# Side-chain swaps in a minibinder against PduH

Target, the PduH protein from the Terrabacteria group (possibly a single domain of it): MIQVFTALTGTSGELAAVTRDVLAGIEEEGVPYAVTTVAEDVPVADLARRAAMRSPLQVGVGIGAGGGVCVHHDMLEDPLPELSSADPADSAAARTLGHNAARIVVGLPLKPD

Starting binder, an 83-residue minibinder: SQKELIRELKKAYREGKKNKKVEKLMLAQASDFGFGPEFLKHLEKEDDNYDFILNVFKKDGSGALQAIAFTKFIKKLIKAANQ

The predicted pose of the binder on its target:
């Protein structure tokens, strides 16, 4: 199960849209995921790292308060800039990162950014 | 660490080469992960010299995650062949 950690921002429509696009990307690859809201205000990379540590599949996604998205695998020391979006992610970037999180898990080629 | 990723990939690749069906499929799909013949030659080397592969990852920012995905792909092929 892919772990998705989101910042607690219950009022941002943009954060909800980014989250929806990320989850759509994961769902389109057919991989199960769990979403957890993190109340602590931390950088998106830290959310992704924590999510990857929680995941039995070692893949985590962080979605920050500013709408940034980061995908991380627990074998990496630090999240890769190439698997992080702008802040906020546009819809295509969010969806592609969701696809790639799932593709790492199932062993499929990653989509280009 | 990226060295750990490379060790796991080399291990899976070596195991996959033991089965002709697995080898055929993993070689057919390698380019889809962004890995060409020169990269594969370095995977086949039975040494601890990771410099070529690490340099590829440095030049291709997604290369480390492609390697993780390719490793998973190979492991799936091996598992299917053993059933």
């Amino acid at each position: 199960m892919i772990q998705v950690f989101t910042a607690l921002t219950g009022t941002s429509g943009e954060l909800a849209a980014v989250t929806r696009d990320v989850l759509a990307g994961i769902e389109e690859e057919g991989v199960p995921y769990a979403v957890t809201t993190v109340a602590e205000d931390v950088p998106v990379a830290d959310l992704a790292r924590r999510a990857a540590m929680r995941s039995p599949l070692q893949v985590g996604v962080g979605i920050g308060a500013g709408g940034g998205v980061c995908v991380h695998h627990d074998m990496l020391e630090d999240p890769l800039p190439e698997l992080s979006s702008a802040d906020p992610a546009d819809s295509a970037a969010a969806r592609t990162l969701g696809h790639n999180a799932a593709r790492i898990v199932v062993g499929l080629p990653l989509k280009p950014d | 660490s990226q060295k750990e990723l490379i060790r796991e990939l080399k291990k899976a690749y070596r195991e996959g080469k033991k089965n002709k069906k697995v080898e055929k499929l993993m070689l057919a799909q390698a380019s889809d992960f962004g890995f060409g013949p020169e990269f594969l030659k370095h995977l086949e080397k039975e040494d601890d010299n990771y410099d070529f592969i690490l340099n590829v990852f440095k030049k291709d920012g997604s290369g480390a995650l492609q390697a993780i995905a390719f490793t998973k792909f190979i492991k799936k092929l091996i598992k299917a062949a053993n059933q």

The site comprises target residues I104 to V106 at the end of a helix, the following loop from G107 onward, and a neighbouring patch that includes H73, M75, L76, L80 and L83. Binder helix 5 supplies most of the starting contacts, while helix 2 meets the target loop around P109 and the binder's N-terminus meets target M75.

All structures and binding effects described here are computed predictions, not measurements. Each design is made from, and compared with, the best so far, called the incumbent. Residues belong to the binder unless labelled as the target's.

## The target's helix end and adjoining loops

Design 1 tries K72→H/F73→N in helix 5; binding rises, per the model. K72 rests against target V105, V106 and G107, whereas H72 hydrogen-bonds to the backbone of target I104 and V105. N73 keeps the contact with target G107 and adds a hydrogen bond to its backbone. Helix ends expose unpaired backbone groups, which may favor these polar side chains, although neither swap is isolated. Both are carried forward.

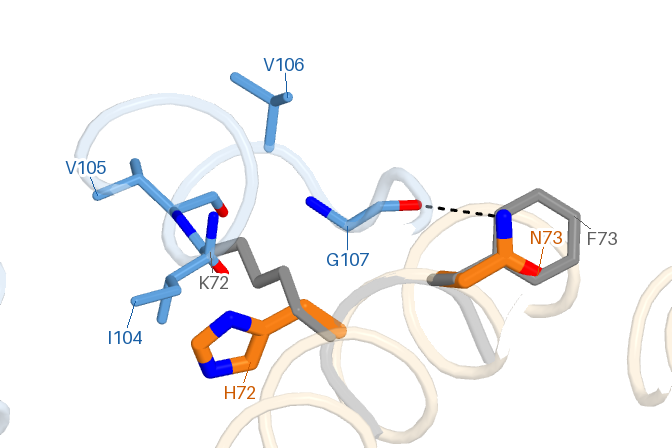
K72→H/F73→N beside target I104 to G107, with old side chains gray, new ones orange and target residues blue. The close-ups each come from a single predicted structure, whose polar contacts are dashed; only those that persist from model to model count as bonds in the text.

Design 2, Q66→H in helix 5, seemingly has lower predicted affinity than the incumbent. Histidine still touches target L110 but loses glutamine's hydrogen bond to its backbone. Nearby, L65 leaves target L76 and I104 for L110, so the ring may disturb how the helix sits.

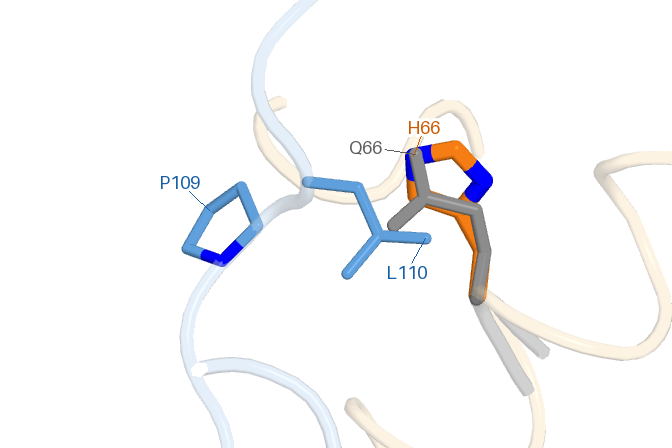
Q66→H beside target P109 and L110.

Should the binder carry D32→N/A64→K (design 3), its affinity is expected to fall sharply. In the incumbent, D32 of helix 2 lies against target P109, and A64 of helix 5 grazes target L76. The variant cannot be placed reliably, and neither swap can be singled out.

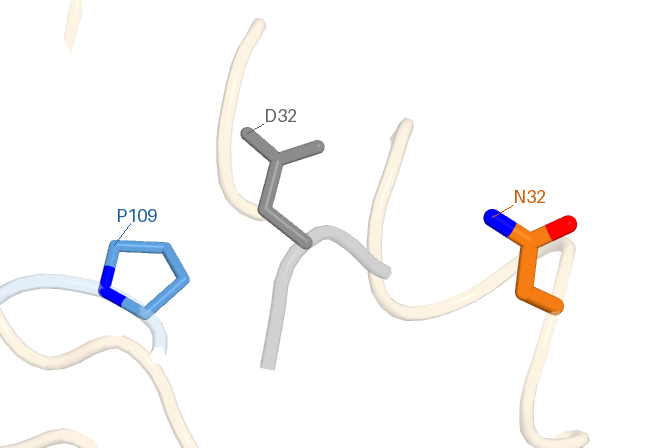
D32→N near target P109, with the variant laid onto the earlier design's pose.

Against the incumbent, N73→T (design 4) is predicted to bind far more weakly. Asparagine hydrogen-bonds to the backbone of target G107; with threonine, no dependable binding geometry emerges. Its shorter, β-branched side chain may fit this helical position poorly.

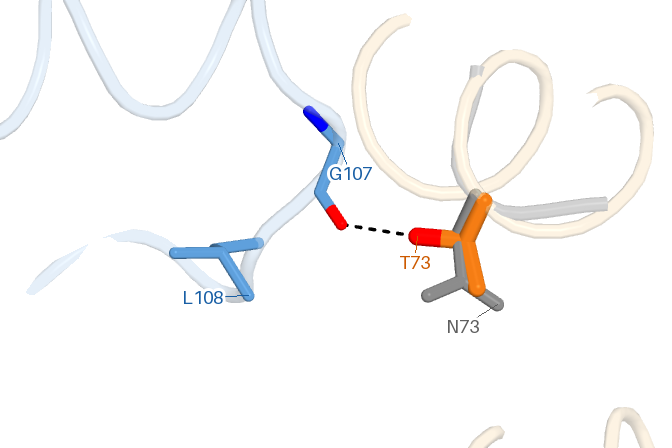
N73→T beside target G107 and L108.

For binding to the target, S62→K (design 5) is predicted to be beneficial. Serine, early in helix 5, only brushes target E82, while lysine lies along both E82 and L83 of the target. Greater reach and a positive charge near an acidic residue plausibly help. This design becomes the incumbent.

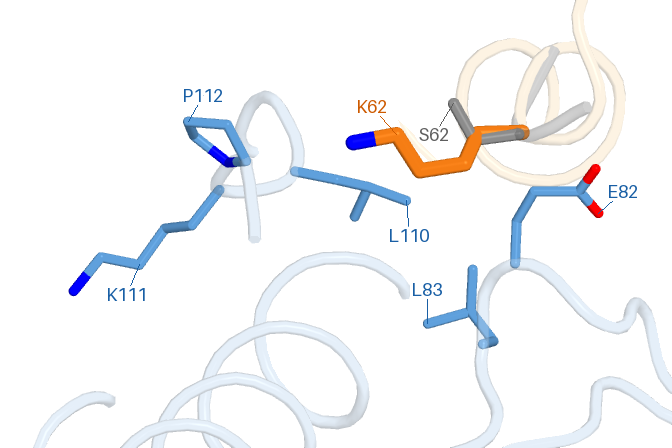
S62→K among target E82, L83 and L110 to P112.

Design 6 tries F33→R in helix 2; modelled binding drops steeply. Phenylalanine covers target G107, L108 and P109. Arginine keeps the proline contact and hydrogen-bonds to the backbone of target G107, while N73 loses its own bond there. A new salt bridge between K62 and target D113 apparently cannot make up for these losses.

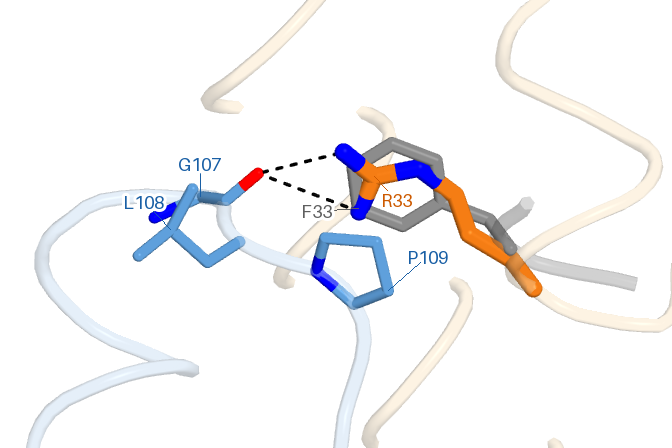
F33→R beside target G107, L108 and P109.

## The hydrophobic patch and the loop around target P109

Design 7, G61→P/N73→Q, appears about equal to the incumbent in computed affinity. Proline, in the loop before helix 5, makes fuller contact with target L80 and E82. Q73 touches target G107 without the hydrogen bond, and K62 shifts from target L83 to L110. Gains and losses may cancel, or each may be small. Neither swap is kept.

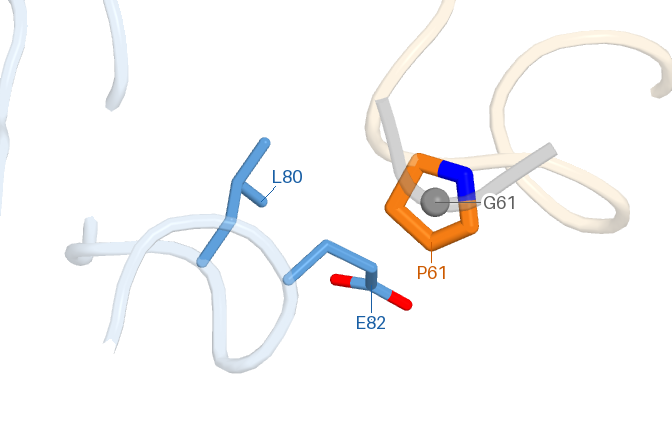
G61→P beside target L80 and E82.

If the binder carries A64→V (design 8), its affinity is expected to fall. Valine reaches target L76 and L80, where alanine makes little contact, but neighbouring L65 loses target L76. The added bulk may displace existing packing along helix 5.

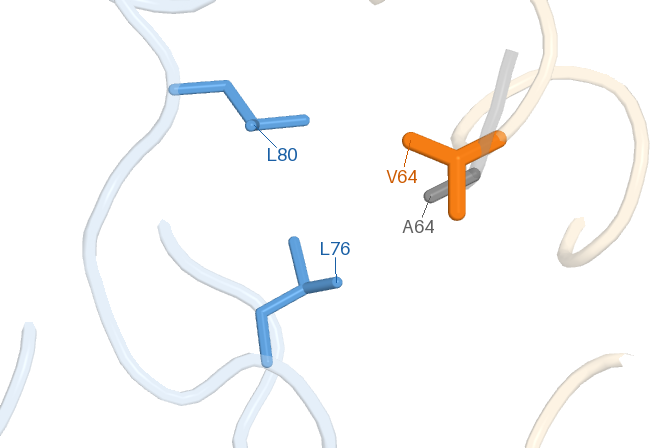
A64→V beside target L76 and L80.

Relative to the incumbent, I68→Y (design 9) gives much weaker predicted binding. Isoleucine, midway along helix 5, nestles against target H73 and I104. The tyrosine variant finds no well-defined position on the target, perhaps because its large, polar-tipped ring does not fit that space.

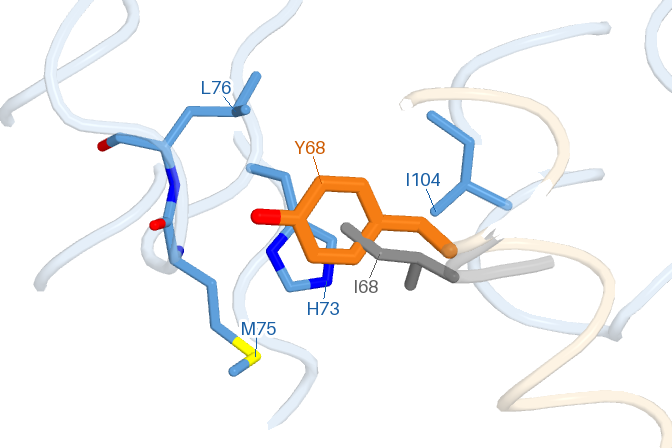
I68→Y among target H73, M75, L76 and I104.

For modelled binding, H72→L/N73→Q (design 10) is strongly detrimental. Leucine touches target V105 but cannot form histidine's hydrogen bonds, Q73 scarcely reaches target G107, and I68 loses target I104. Because N73→Q is tolerated in design 7, suspicion falls on H72→L, although the different partner swap leaves this uncertain.

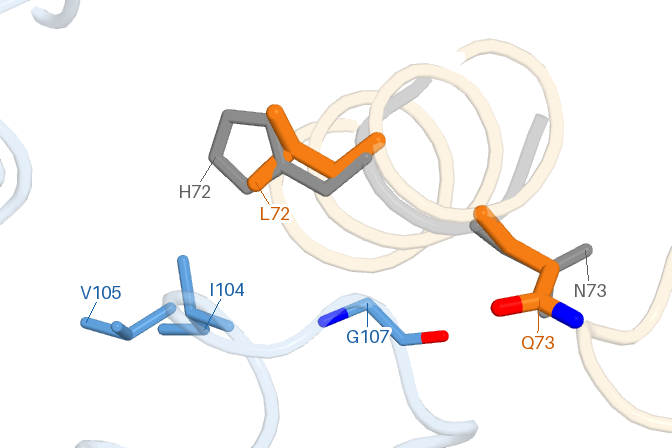
H72→L/N73→Q beside target I104, V105 and G107.

Design 11 tries F33→L; binding drops greatly, per the model. Without the ring that spans target G107 to P109, the complex has no trustworthy arrangement. Together with the arginine result, this suggests that the loop favors a flat aromatic face and that hydrophobicity alone is insufficient.

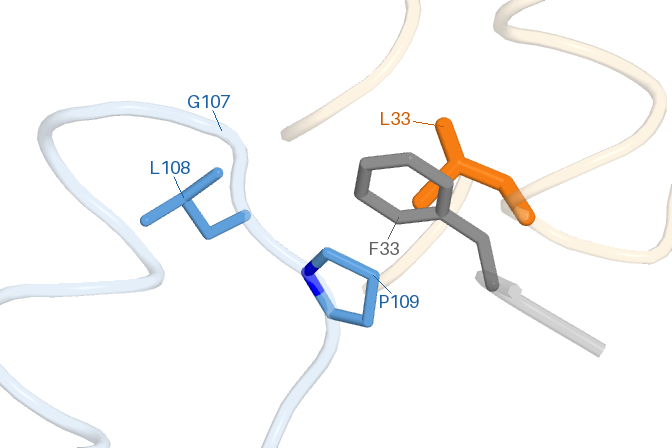
F33→L beside target G107, L108 and P109.

Design 12, L65→A in helix 5, seemingly has higher predicted affinity than the incumbent. Leucine contacts target L76, L80, L83 and I104, of which alanine retains only I104. However, I68 now reaches target L76, and K62 forms a salt bridge with target D113. A smaller side chain may let the whole helix settle more favorably. The swap is carried forward.

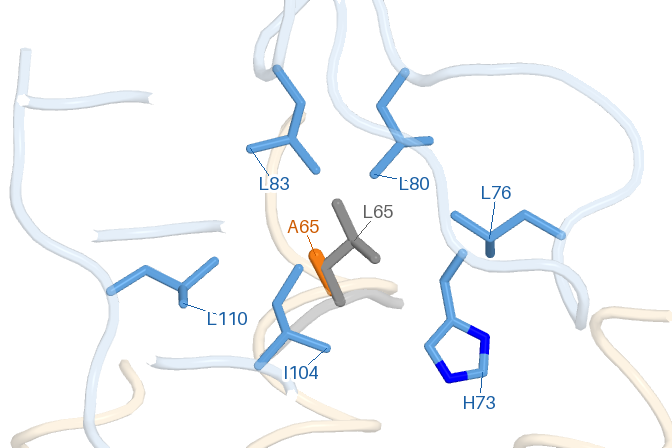
L65→A among target H73, L76, L80, L83, I104 and L110.

Should the binder carry A64→P (design 13), its predicted affinity falls. Proline presses on target L80, which alanine only skims, but K62 loses target L83 and H72 loses its hydrogen bond to target I104. Proline's constrained backbone may distort helix 5.

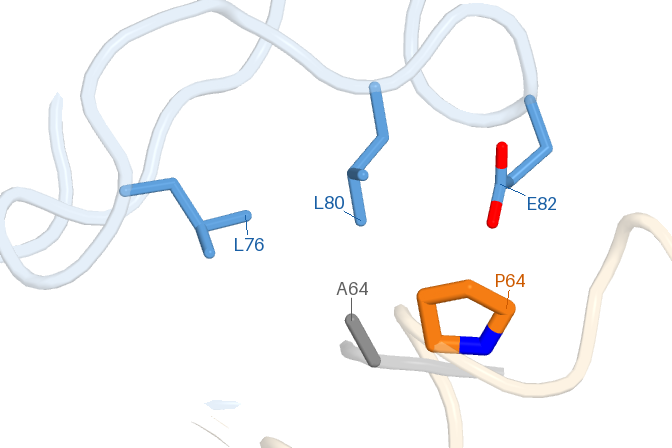
A64→P beside target L76, L80 and E82.

## Binder helix 2

Compared with the incumbent, L25→K (design 14) is computed to bind far more weakly. L25 has no persistent target contact and the variant's placement is unresolved, so contacts do not explain the result. The added charge might disrupt the binder's own fold.

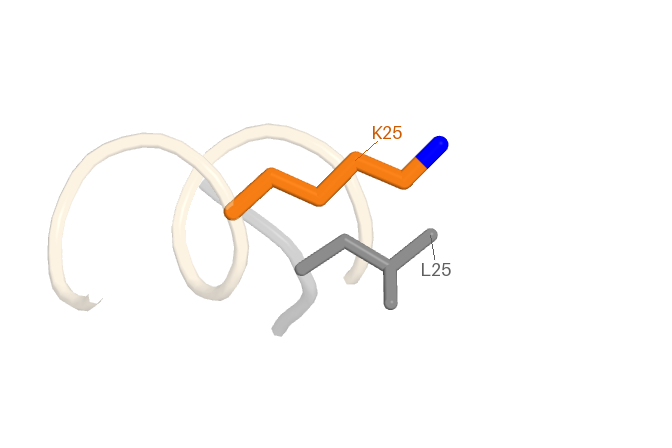
L25→K, with the variant laid onto the earlier design's pose and no target residue close enough to draw.

For binding, D32→L/F33→L (design 15) is predicted to be highly detrimental. Both original residues touch target P109, and the variant yields no credible complex. F33→L alone is already damaging in design 11, so the effect of D32→L is unknown beyond its failure to compensate.

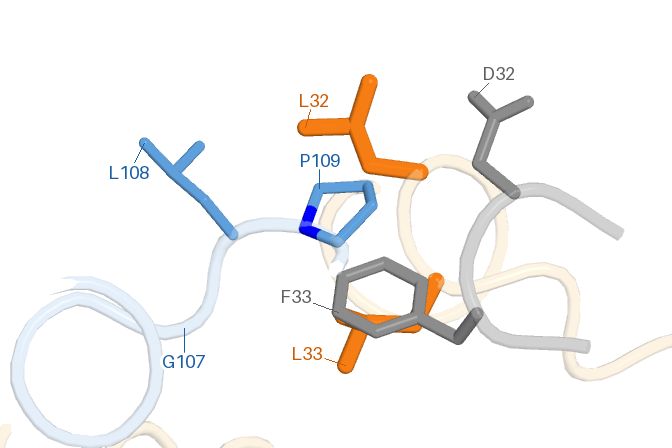
D32→L/F33→L beside target G107, L108 and P109.

## The contact face of binder helix 5

Design 16 tries A65→S; binding drops, per the model. Position 65 trades target I104 for L83. Although H72 gains a hydrogen bond to target H73, K62 leaves target E82 and L83, and S1 loses its backbone bond to target M75. A hydroxyl probably suits these nonpolar surroundings less well than alanine's methyl group.

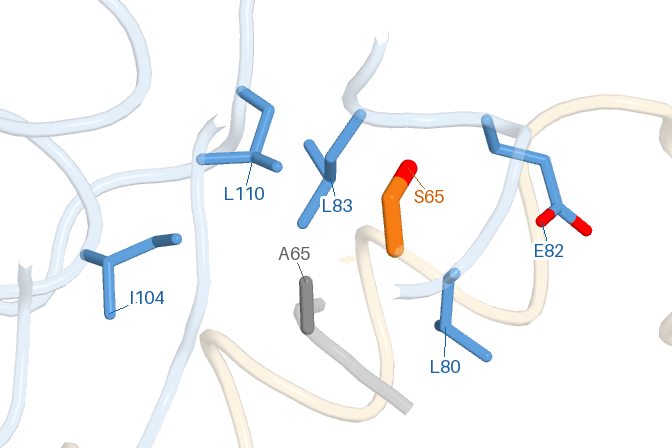
A65→S among target L80, E82, L83, I104 and L110.

Design 17, K62→R, appears to match the incumbent in predicted affinity. Arginine keeps target E82 and exchanges the target L83 contact and D113 salt bridge for a hydrogen bond to the backbone of target K111. Either long, cationic side chain seems to serve, and lysine stays.

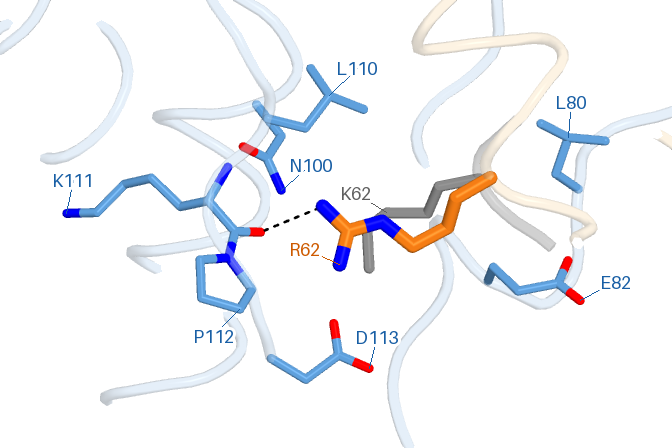
K62→R among target residues including E82, K111 and D113.

If the binder carries I68→H (design 18), its affinity is expected to fall steeply. Isoleucine by now contacts target H73, L76 and I104, while the histidine variant cannot be positioned with any certainty. As with tyrosine, a polar ring seems a poor substitute for branched aliphatic packing.

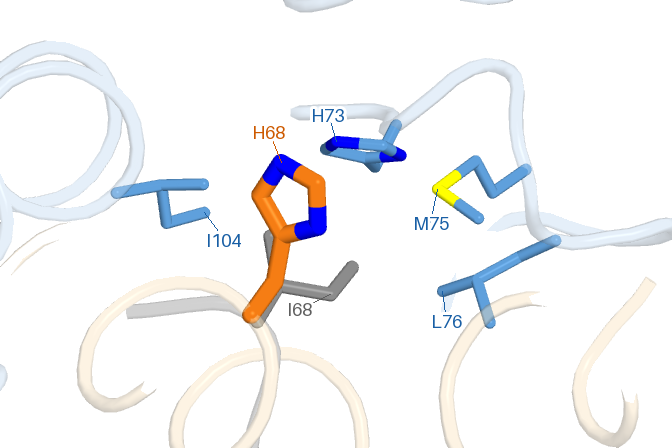
I68→H among target H73, M75, L76 and I104.

Against the incumbent, Q66→I (design 19) is about equivalent in modelled binding. Isoleucine stays against target L110 without the backbone hydrogen bond, and D32 loses target P109. That bond thus seems dispensable, perhaps because isoleucine packs against leucine better than histidine does. Glutamine is retained.

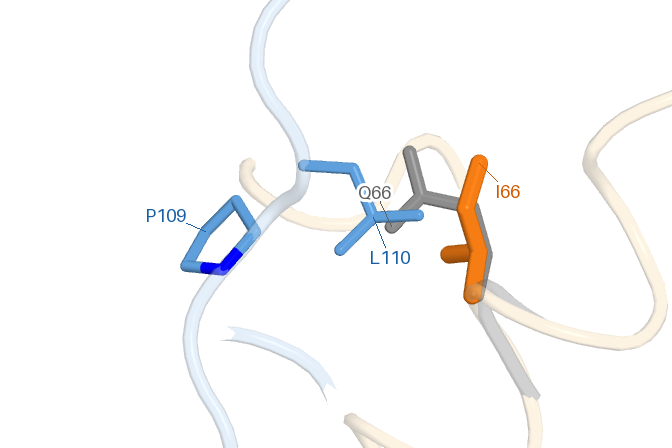
Q66→I beside target P109 and L110.

## The whole interface

The best design overall is design 12, which carries S62→K/L65→A/K72→H/F73→N. It is predicted to bind far better than the starting binder, and its interface is modelled with confidence.

Final binder: SQKELIRELKKAYREGKKNKKVEKLMLAQASDFGFGPEFLKHLEKEDDNYDFILNVFKKDGKGAAQAIAFTHNIKKLIKAANQ

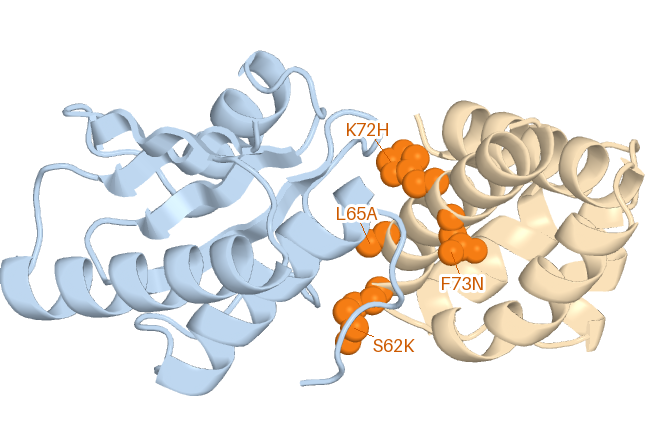
The final complex, with the target pale blue, the binder pale orange and side chains that differ from the start shown as orange spheres.

The predictions favor polar side chains that hydrogen-bond to the backbone where the target's helix ends: H72 to target I104 and V105, and N73 to target G107. K76 likewise bonds to target V106, and S1, E4 and L5 meet target M75, but these four positions are untested.

Elsewhere, they favor aromatic F33 over target G107 to P109, aliphatic I68 against target H73, L76 and I104, and small, nonpolar alanines at 64 and 65. Position 62 suits a long cation near target E82 and D113, and position 66 accepts glutamine or isoleucine against target L110.

They disfavor arginine or leucine at 33, polar rings at 68, histidine at 66, threonine at 73, valine or proline at 64, serine at 65, lysine at 25 and probably leucine at 72. Extra contacts from one side chain are not favored when they come at the expense of its neighbours.